The target is a DUF5678 domain-containing protein from a viral metagenome; DUF stands for "domain of unknown function".

Target sequence: MIGLSKSAIATAEEEFNKLRYILQKKFPNHYVVIDPYSKAYFTGPTLGEAMRTAKNKYPEKEFVCFKLDSDTALTFK

The site combines a helix running from about L47 to N56, the neighboring strand around V64 to K67, and nearby loops. It offers nonpolar surface at M51, F63 and V64, alongside charged residues such as E49, R52 and K55.

The binder is a 90-residue minibinder.

Starting design: SKKIYVILKPGLPQYKEQIELVYEIMEKIQKYLENNPILLKKLVNVVNARTPEEYKEYKKELIEELKKFLEENDVSESVKEVIEKFKKAQ

Predicted structure:
Amino acid sequence: MIGLSKSAIATAEEEFNKLRYILQKKFPNHYVVIDPYSKAYFTGPTLGEAMRTAKNKYPEKEFVCFKLDSDTALTFK
Amino acid sequence: SKKIYVILKPGLPQYKEQIELVYEIMEKIQKYLENNPILLKKLVNVVNARTPEEYKEYKKELIEELKKFLEENDVSESVKEVIEKFKKAQ
Repeated sequence: MIGLSKSAIATAEEEFNKLRYILQKKFPNHYVVIDPYSKAYFTGPTLGEAMRTAKNKYPEKEFVCFKLDSDTALTFK
Repeated sequence: SKKIYVILKPGLPQYKEQIELVYEIMEKIQKYLENNPILLKKLVNVVNARTPEEYKEYKKELIEELKKFLEENDVSESVKEVIEKFKKAQ
């Protein structure tokens, strides 16, 4: 795991948690890739599409990739 | 909830065309990847390779894993074709 620091990965996870309810409604069960520094994100119905979109826009950046699932909608109160 | 925790790194520009084939493979076999974390990891390793030496080793490992995948699953001809293109790419 050389590359992104533990704190950068934690920041990406925090950002994903902020976004997950809204994104699951719009893009059910899609993948999300997040730049922990700029907070830019990209989605896709497959991991490969989300990764490709992010790499095409910012080929030099590193991203953390997450899968949306239905549990995010169930945990919202 | 389950989270897929994958890091995406800058790829090697000299292998950009081959890496596009890996993305195409990932798109075409997405439904199998949920239950095959070993194959997913090996696909991501190729995309993330940082040196030509890493790339060549990871490509060899990915090709071996794709062979097992094709033996275990009945996939469309378009999947077989993109895998073959990837294997033959220089």

Two parts of it do most of the touching. An N-terminal loop, K3 to P10, lies along the target's strand, where V6 and L8 form backbone-to-backbone hydrogen bonds with C65 and F63. Helix 1 sets E20, Y23, M26, E27 and Q30 against the target's helix and the loop before it.

The structures and binding outcomes described here were all computed, not measured. Each variant below was compared with the baseline, meaning the best-ranked design up to that point.

## Variant 1: Y55F

The mutation Y55F, in the binder's helix 3, ranked about level with the baseline, which stayed as it was. Y55 had no steady contact with the target, and neither did F55. The change removes one hydroxyl group, and away from the interface that probably matters little to binding.

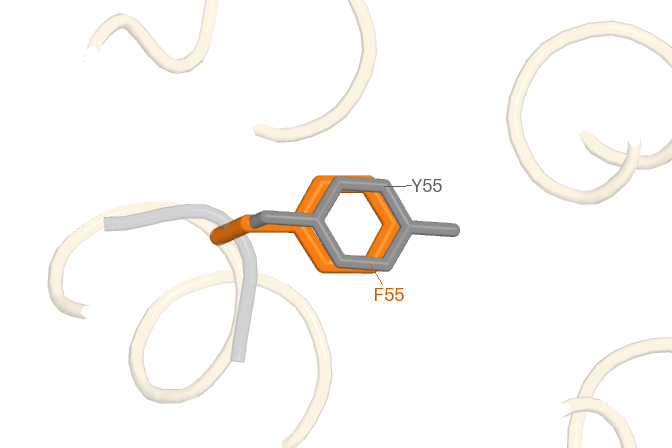
Y55F in close-up, with the old side chain gray and the new one orange; target residues would be blue, but none is close enough to be drawn. In every panel, a dashed line is a polar contact in that particular model; some don't hold up in repeat predictions, and the text doesn't count them.

## Variant 2: L8N and K9R

This variant carried two neighboring loop mutations, L8N and K9R. It ranked far below the baseline, which was kept. In the baseline, L8 packed against the target's M51, K55 and F63, while the backbone of K9 hydrogen-bonded to K55. The variant gave no reliable complex, so its new contacts can't be read. Polar asparagine is probably a poor substitute for leucine beside M51 and F63, but the pair doesn't show how much each mutation contributed.

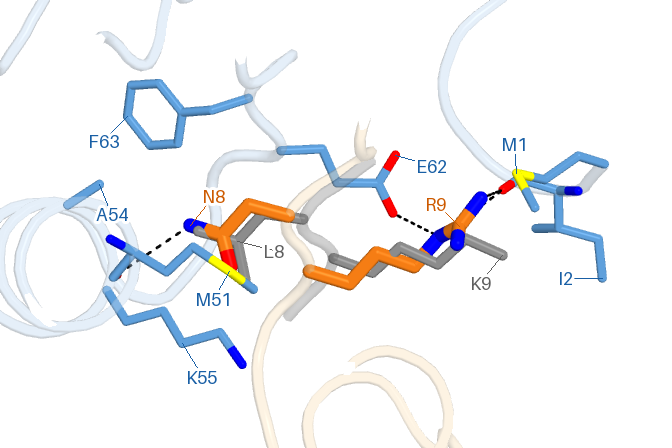
L8N and K9R in close-up, near the target's M51, K55 and F63.

## Variant 3: V6T and I7L

V6T and I7L, also in the N-terminal loop, together came out about even with the baseline, so nothing was carried forward. T6 kept the backbone pairing with C65 and touched C65 and F76, giving up V6's contact with M51. L7 still met V64 but no longer reached L4 or I9. Elsewhere, the binder's V44 gained a contact with M51, and Q30 lost its hydrogen bond to the backbone of L47. These gains and losses may roughly cancel.

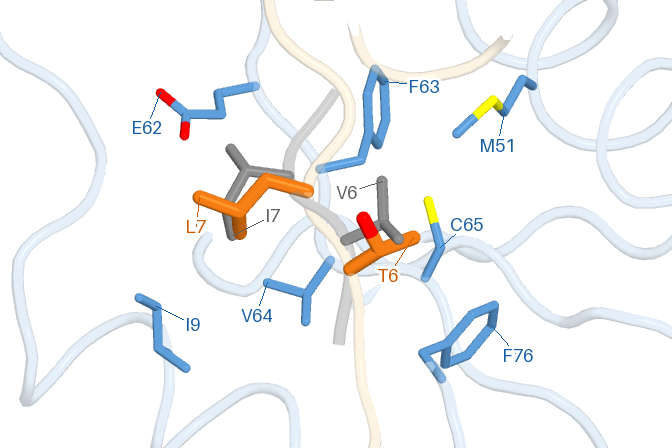
V6T and I7L in close-up, near the target's M51, V64, C65 and F76.

## Variant 4: G11W and E27H

G11W, at the end of the loop, was combined with E27H on helix 1. The variant underperformed the baseline in silico and was not adopted. G11 had made only slight contact with K55, whereas W11 packed against K55 and P59. E27 had formed a salt bridge with R52, despite sitting near the like-charged E49; H27 instead hydrogen-bonded to T46 and packed against T46 and E49. Losing the salt bridge may have cost more than the new contacts returned, though the effects of the two mutations can't be separated.

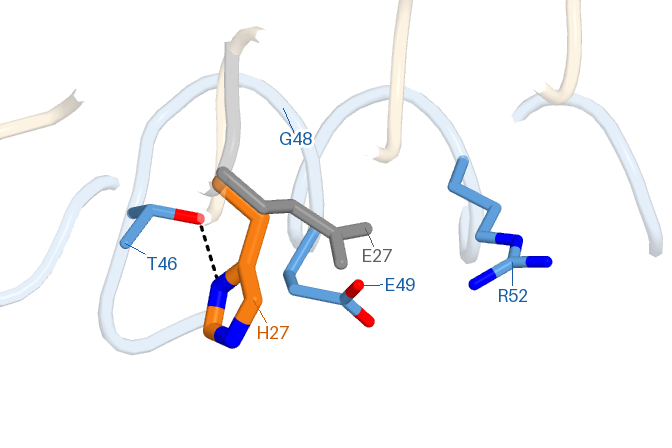
E27H in close-up, near the target's T46, E49 and R52.

## Variant 5: K2I

K2I, near the start of the chain, gave weaker predicted binding, and the baseline stood. K2 had only grazed the target's D69. I2 found more to touch, packing against F16 and F66. One possible reason for the drop is the loss of a positive charge near acidic D69, but the contacts alone don't account for it.

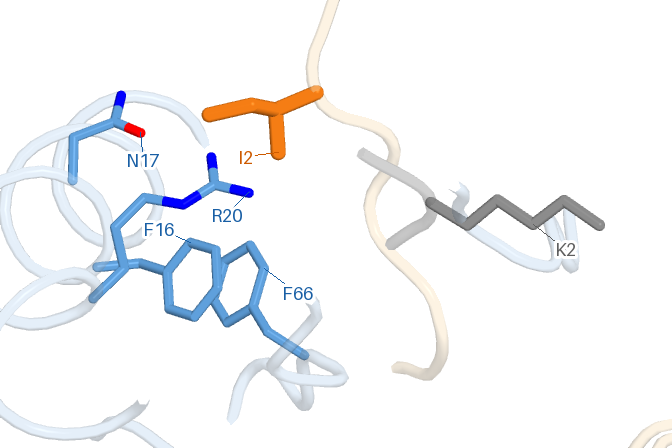
K2I in close-up, with the old binder laid onto the new pose, near the target's F16 and F66.

## Variant 6: M26Y

M26Y, in the middle of helix 1, fell far below the baseline in the ranking and was dropped. M26 had packed against L47, G48 and M51 on the target. With tyrosine there, the prediction did not settle on a trustworthy complex. Tyrosine is bulkier and more polar than methionine, which may suit this nonpolar patch less well.

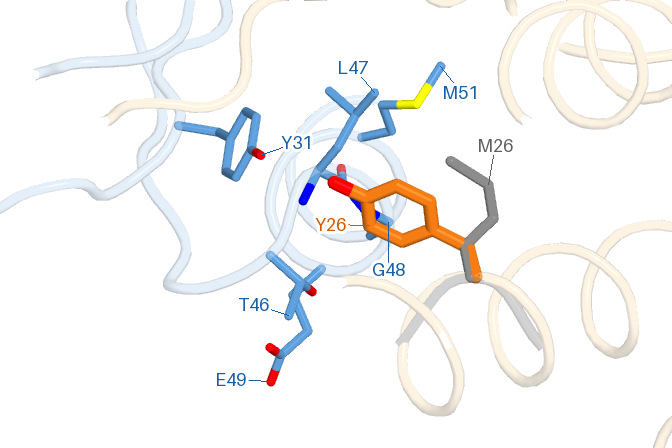
M26Y in close-up, with the variant laid onto the earlier design's pose, near the target's L47, G48 and M51.

## Variant 7: I4L

With I4L, in the N-terminal loop, predicted binding was essentially unchanged, and the baseline remained in place. I4 had made light contact with Y31, C65, F66 and K67; L4 packed more firmly against Y31 and L47. Isoleucine and leucine are alike in size and polarity, which fits the small effect.

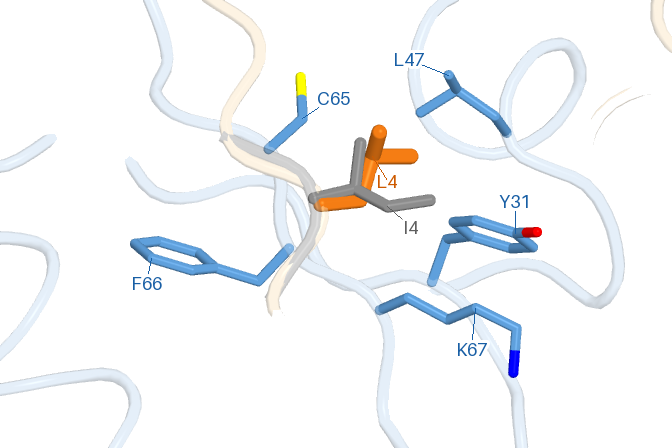
I4L in close-up, near the target's Y31, L47 and C65.

## Variant 8: Y23N

Y23N, on helix 1, ranked far lower than the baseline and was not kept. Y23 had packed against M51 and R52. No dependable pose emerged for the asparagine version. Asparagine is small and strongly polar, so it probably covers M51 poorly.

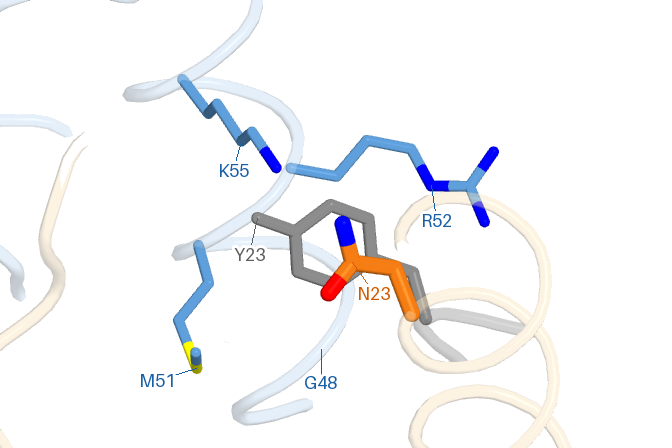
Y23N in close-up, near the target's M51 and R52.

## Variant 9: E20M and Q30R

Two helix 1 positions changed together here, E20M and Q30R. Predicted binding was much weaker, and the baseline held. E20 had formed a salt bridge with R52, and its backbone also hydrogen-bonded to R52. Q30 had hydrogen-bonded to Y31 and to the backbone of L47, while packing against Y31 and T46. The variant's own contacts are unknown, because its predicted complex was unreliable. Methionine can't replace E20's charge, a likely part of the loss, but Q30R may have contributed as well.

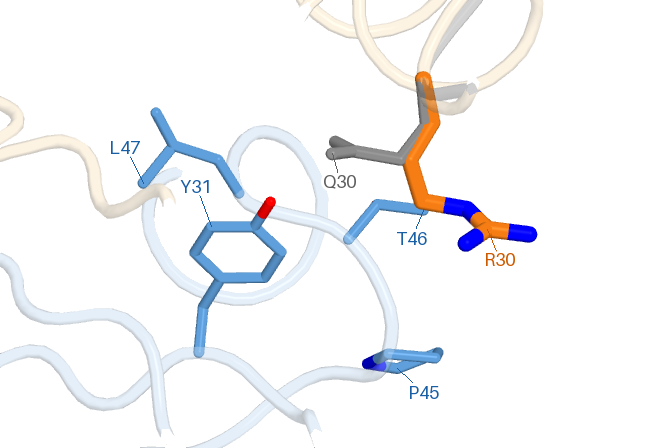
Q30R in close-up, with the variant laid onto the earlier design's pose, near the target's Y31, T46 and L47.

## Variant 10: K9L

K9L, in the loop, performed about as well as the baseline in silico, so the baseline did not change. The hydrogen bond to K55 survived, as expected of a bond made by the binder's backbone rather than its side chain. L9 also packed against E62, while V6 lost its packing on C65. The side chain at position 9 seems to matter little in this comparison.

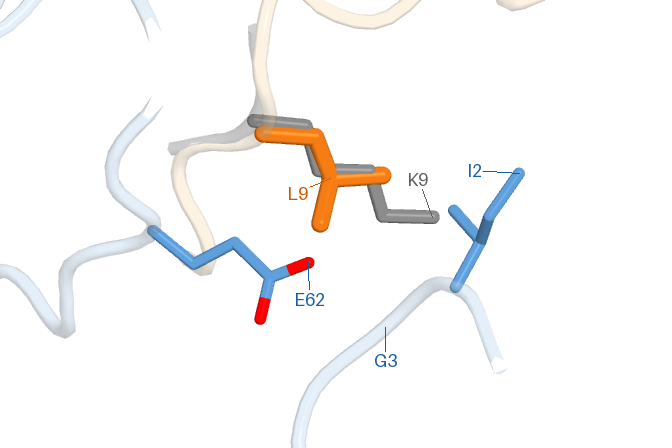
K9L in close-up, near the target's E62.

## Variant 11: P10M and Y23L

P10M, in the loop, was paired with Y23L, on helix 1. The variant outperformed the baseline in silico and became the new baseline, carrying M10 and L23. P10 had packed against E60 and E62; M10 kept only E60 but gained a backbone hydrogen bond to K55, while K9 lost its own. L23 touched the same residues as Y23 had, M51 and R52. Leucine's smaller, fully nonpolar side chain may suit M51 better, but this pair alone can't say which mutation helped.

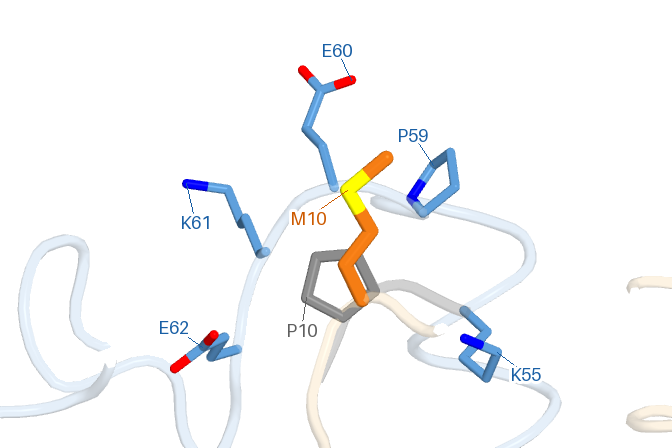
P10M in close-up, near the target's K55, E60 and E62.

## Variant 12: V6I

V6I, tested on the new baseline, made no clear difference to the ranking and was not carried forward. Both residues kept the backbone pairing with C65. I6 added packing against C65, L74 and F76, yet predicted binding did not improve. The contacts don't explain why these additions brought no benefit.

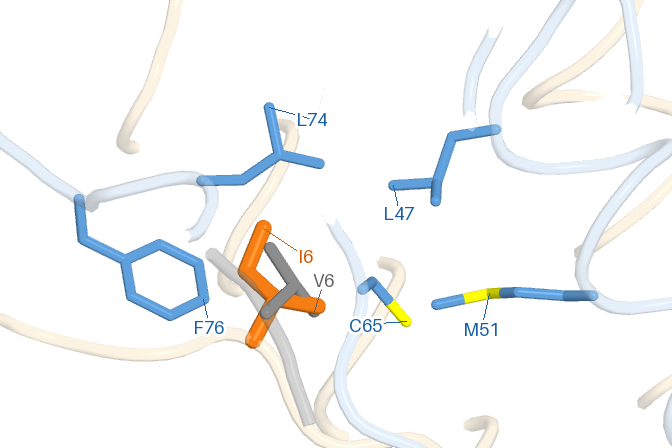
V6I in close-up, near the target's C65, L74 and F76.

## Variant 13: L23E and E27L

L23E and E27L, two mutations on helix 1, together ranked far worse than the baseline, which was retained. L23 had packed against M51 and R52, and E27 had held a salt bridge with R52 while packing against E49. The model offered no pose firm enough to show what replaced them. Placing a charge where leucine had met M51 is a plausible cause, as is removing E27's charge; the two can't be told apart.

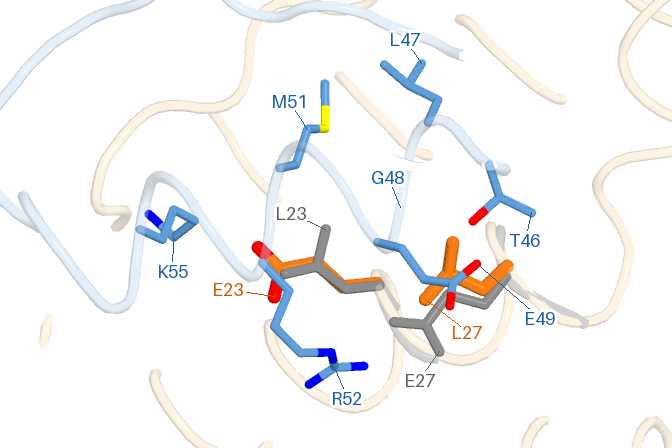
L23E and E27L in close-up, with the variant laid onto the earlier design's pose, near the target's E49, M51 and R52.

## Variant 14: M10P

M10P put proline back at position 10 while L23 stayed. It ranked higher than the baseline and replaced it. P10 made the same listed contacts as M10, a backbone hydrogen bond to K55 and packing against E60, so the contacts don't explain the gain. The comparison does clarify Variant 11: proline ranked above methionine here, so the earlier improvement probably came from Y23L.

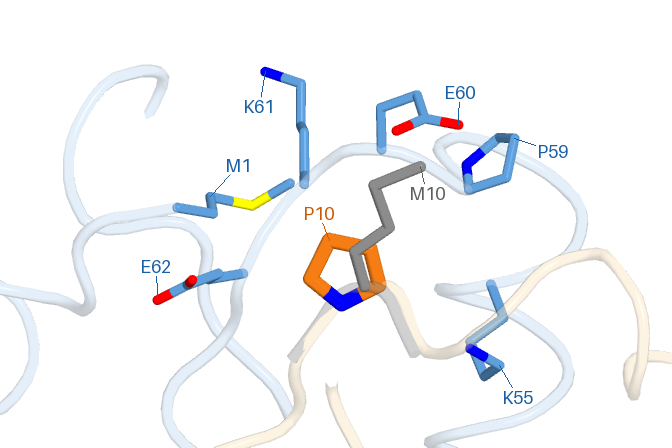
M10P in close-up, near the target's K55 and E60.

## Variant 15: L8Q

L8Q, in the loop, had much weaker predicted binding than the baseline and was set aside. Q8 kept the backbone pairing with F63 and packed against M51 and F63, and its side chain gained a hydrogen bond to the backbone of M51. It lost L8's packing on K55, and the binder's R50 lost contact with M1. The new hydrogen bond evidently did not compensate, perhaps because polar glutamine suits this largely nonpolar spot less well.

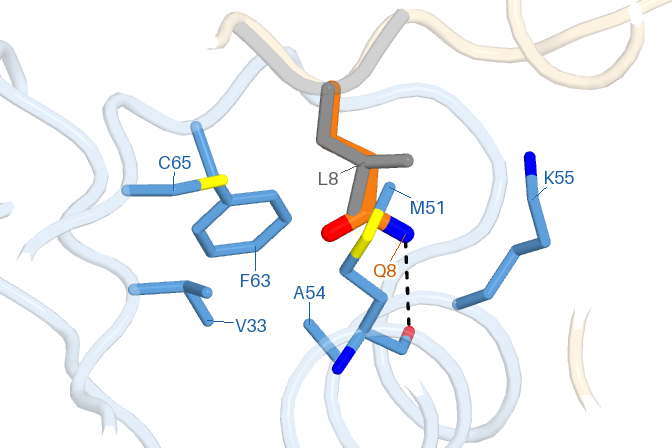
L8Q in close-up, near the target's M51, K55 and F63.

## Variant 16: L8I

L8I, at the same position, also ranked below the baseline, which was left unchanged. I8 kept the backbone pairing with F63 and touched more nonpolar residues, namely V33, M51, A54, F63 and C65, but not K55. Away from the mutation, K9, I19 and M26 gained contacts, while Q30 lost its packing on Y31 and its hydrogen bond to the backbone of L47. Those losses at Q30 may have outweighed the gains.

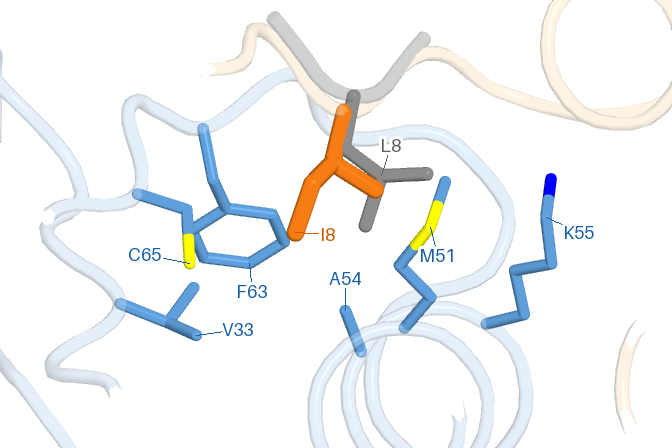
L8I in close-up, near the target's V33, M51, A54 and F63.

## Variant 17: I7Y

I7Y, in the loop, gave stronger predicted binding than the baseline and was carried forward. I7 had packed against L4, I9 and V64; Y7 kept I9 and V64 but not L4. The contact list therefore shows no gain. One possibility is that tyrosine's larger aromatic side chain covers I9 and V64 more fully.

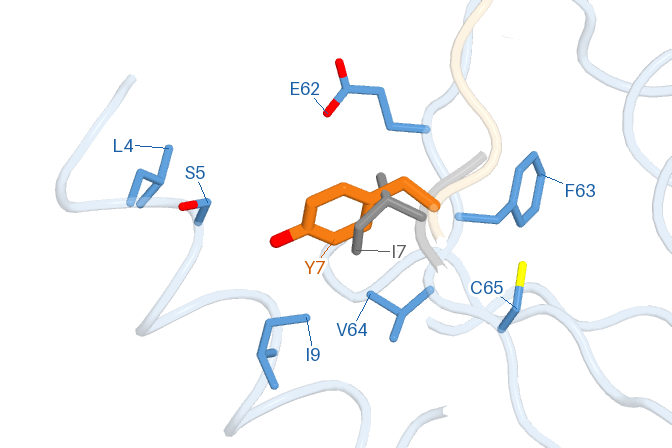
I7Y in close-up, near the target's L4, I9 and V64.

## Variant 18: L23Y

L23Y, on helix 1, restored the starting residue at position 23 in the new baseline. It ranked far lower, so L23 stayed. Y23 touched M51, R52 and also K55, while K9 and M26 gained contacts and P10 lost its backbone hydrogen bond to K55. More contacts did not mean stronger predicted binding; the bulkier, more polar tyrosine may simply fit less well here.

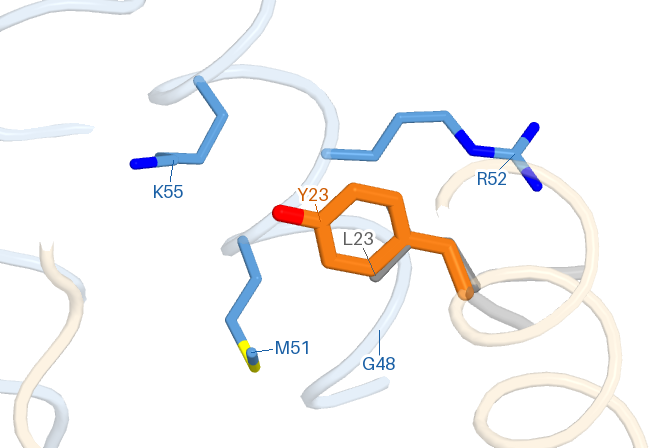
L23Y in close-up, near the target's M51, R52 and K55.

## The final design

The best design overall is the one from Variant 17. It differs from the starting design by I7Y and Y23L, and it ranked far higher in silico.

Final design: SKKIYVYLKPGLPQYKEQIELVLEIMEKIQKYLENNPILLKKLVNVVNARTPEEYKEYKKELIEELKKFLEENDVSESVKEVIEKFKKAQ

In its confidently predicted interface, L8 still pairs with F63, and Y7 covers I9 and V64. I4 and V6 make backbone hydrogen bonds along the target's C65, L74 and F76. On helix 1, L23 meets M51, E20 and E27 form salt bridges with R52, and Q30 hydrogen-bonds to Y31. P37, L40, K41 and V44 on helix 2 touch the target's F76 or K77.

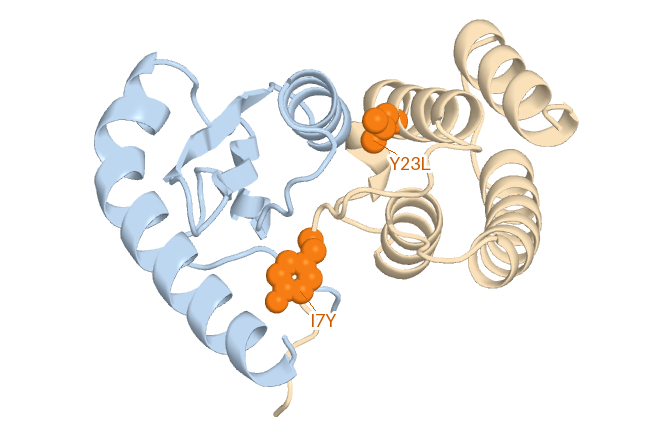
The whole final complex, with the target in pale blue, the binder in pale orange, and the side chains that differ from the starting design as orange spheres.

## What this target wants from a binder

The predictions favor a loop laid along the target's strand and a helix set against its M51 and R52.

In the loop, position 8 is the most demanding: leucine ranked above both isoleucine and glutamine, and the paired variant with asparagine also did badly. Position 7 favors tyrosine over isoleucine against I9 and V64. Proline is preferred to methionine at position 10. Positions 4 and 9 tolerated the single changes tried, as did position 6 with isoleucine, so they look less sensitive.

On the helix, position 23 calls for a medium-sized nonpolar side chain. Leucine ranked well above tyrosine, and asparagine did far worse than tyrosine. Glutamate also appeared in a poor variant, though alongside another mutation. Methionine at position 26 suits the patch formed by L47, G48 and M51 better than tyrosine.

Acidic residues at 20 and 27, facing R52, and glutamine at 30, near Y31, look worth keeping. That advice is less certain, because changes there were only tested in pairs.

The predictions warn against polar replacements at the nonpolar contacts of positions 8 and 23, and against assuming that a larger side chain or a longer contact list means better binding. Several variants gained contacts and still ranked no higher, or even lower.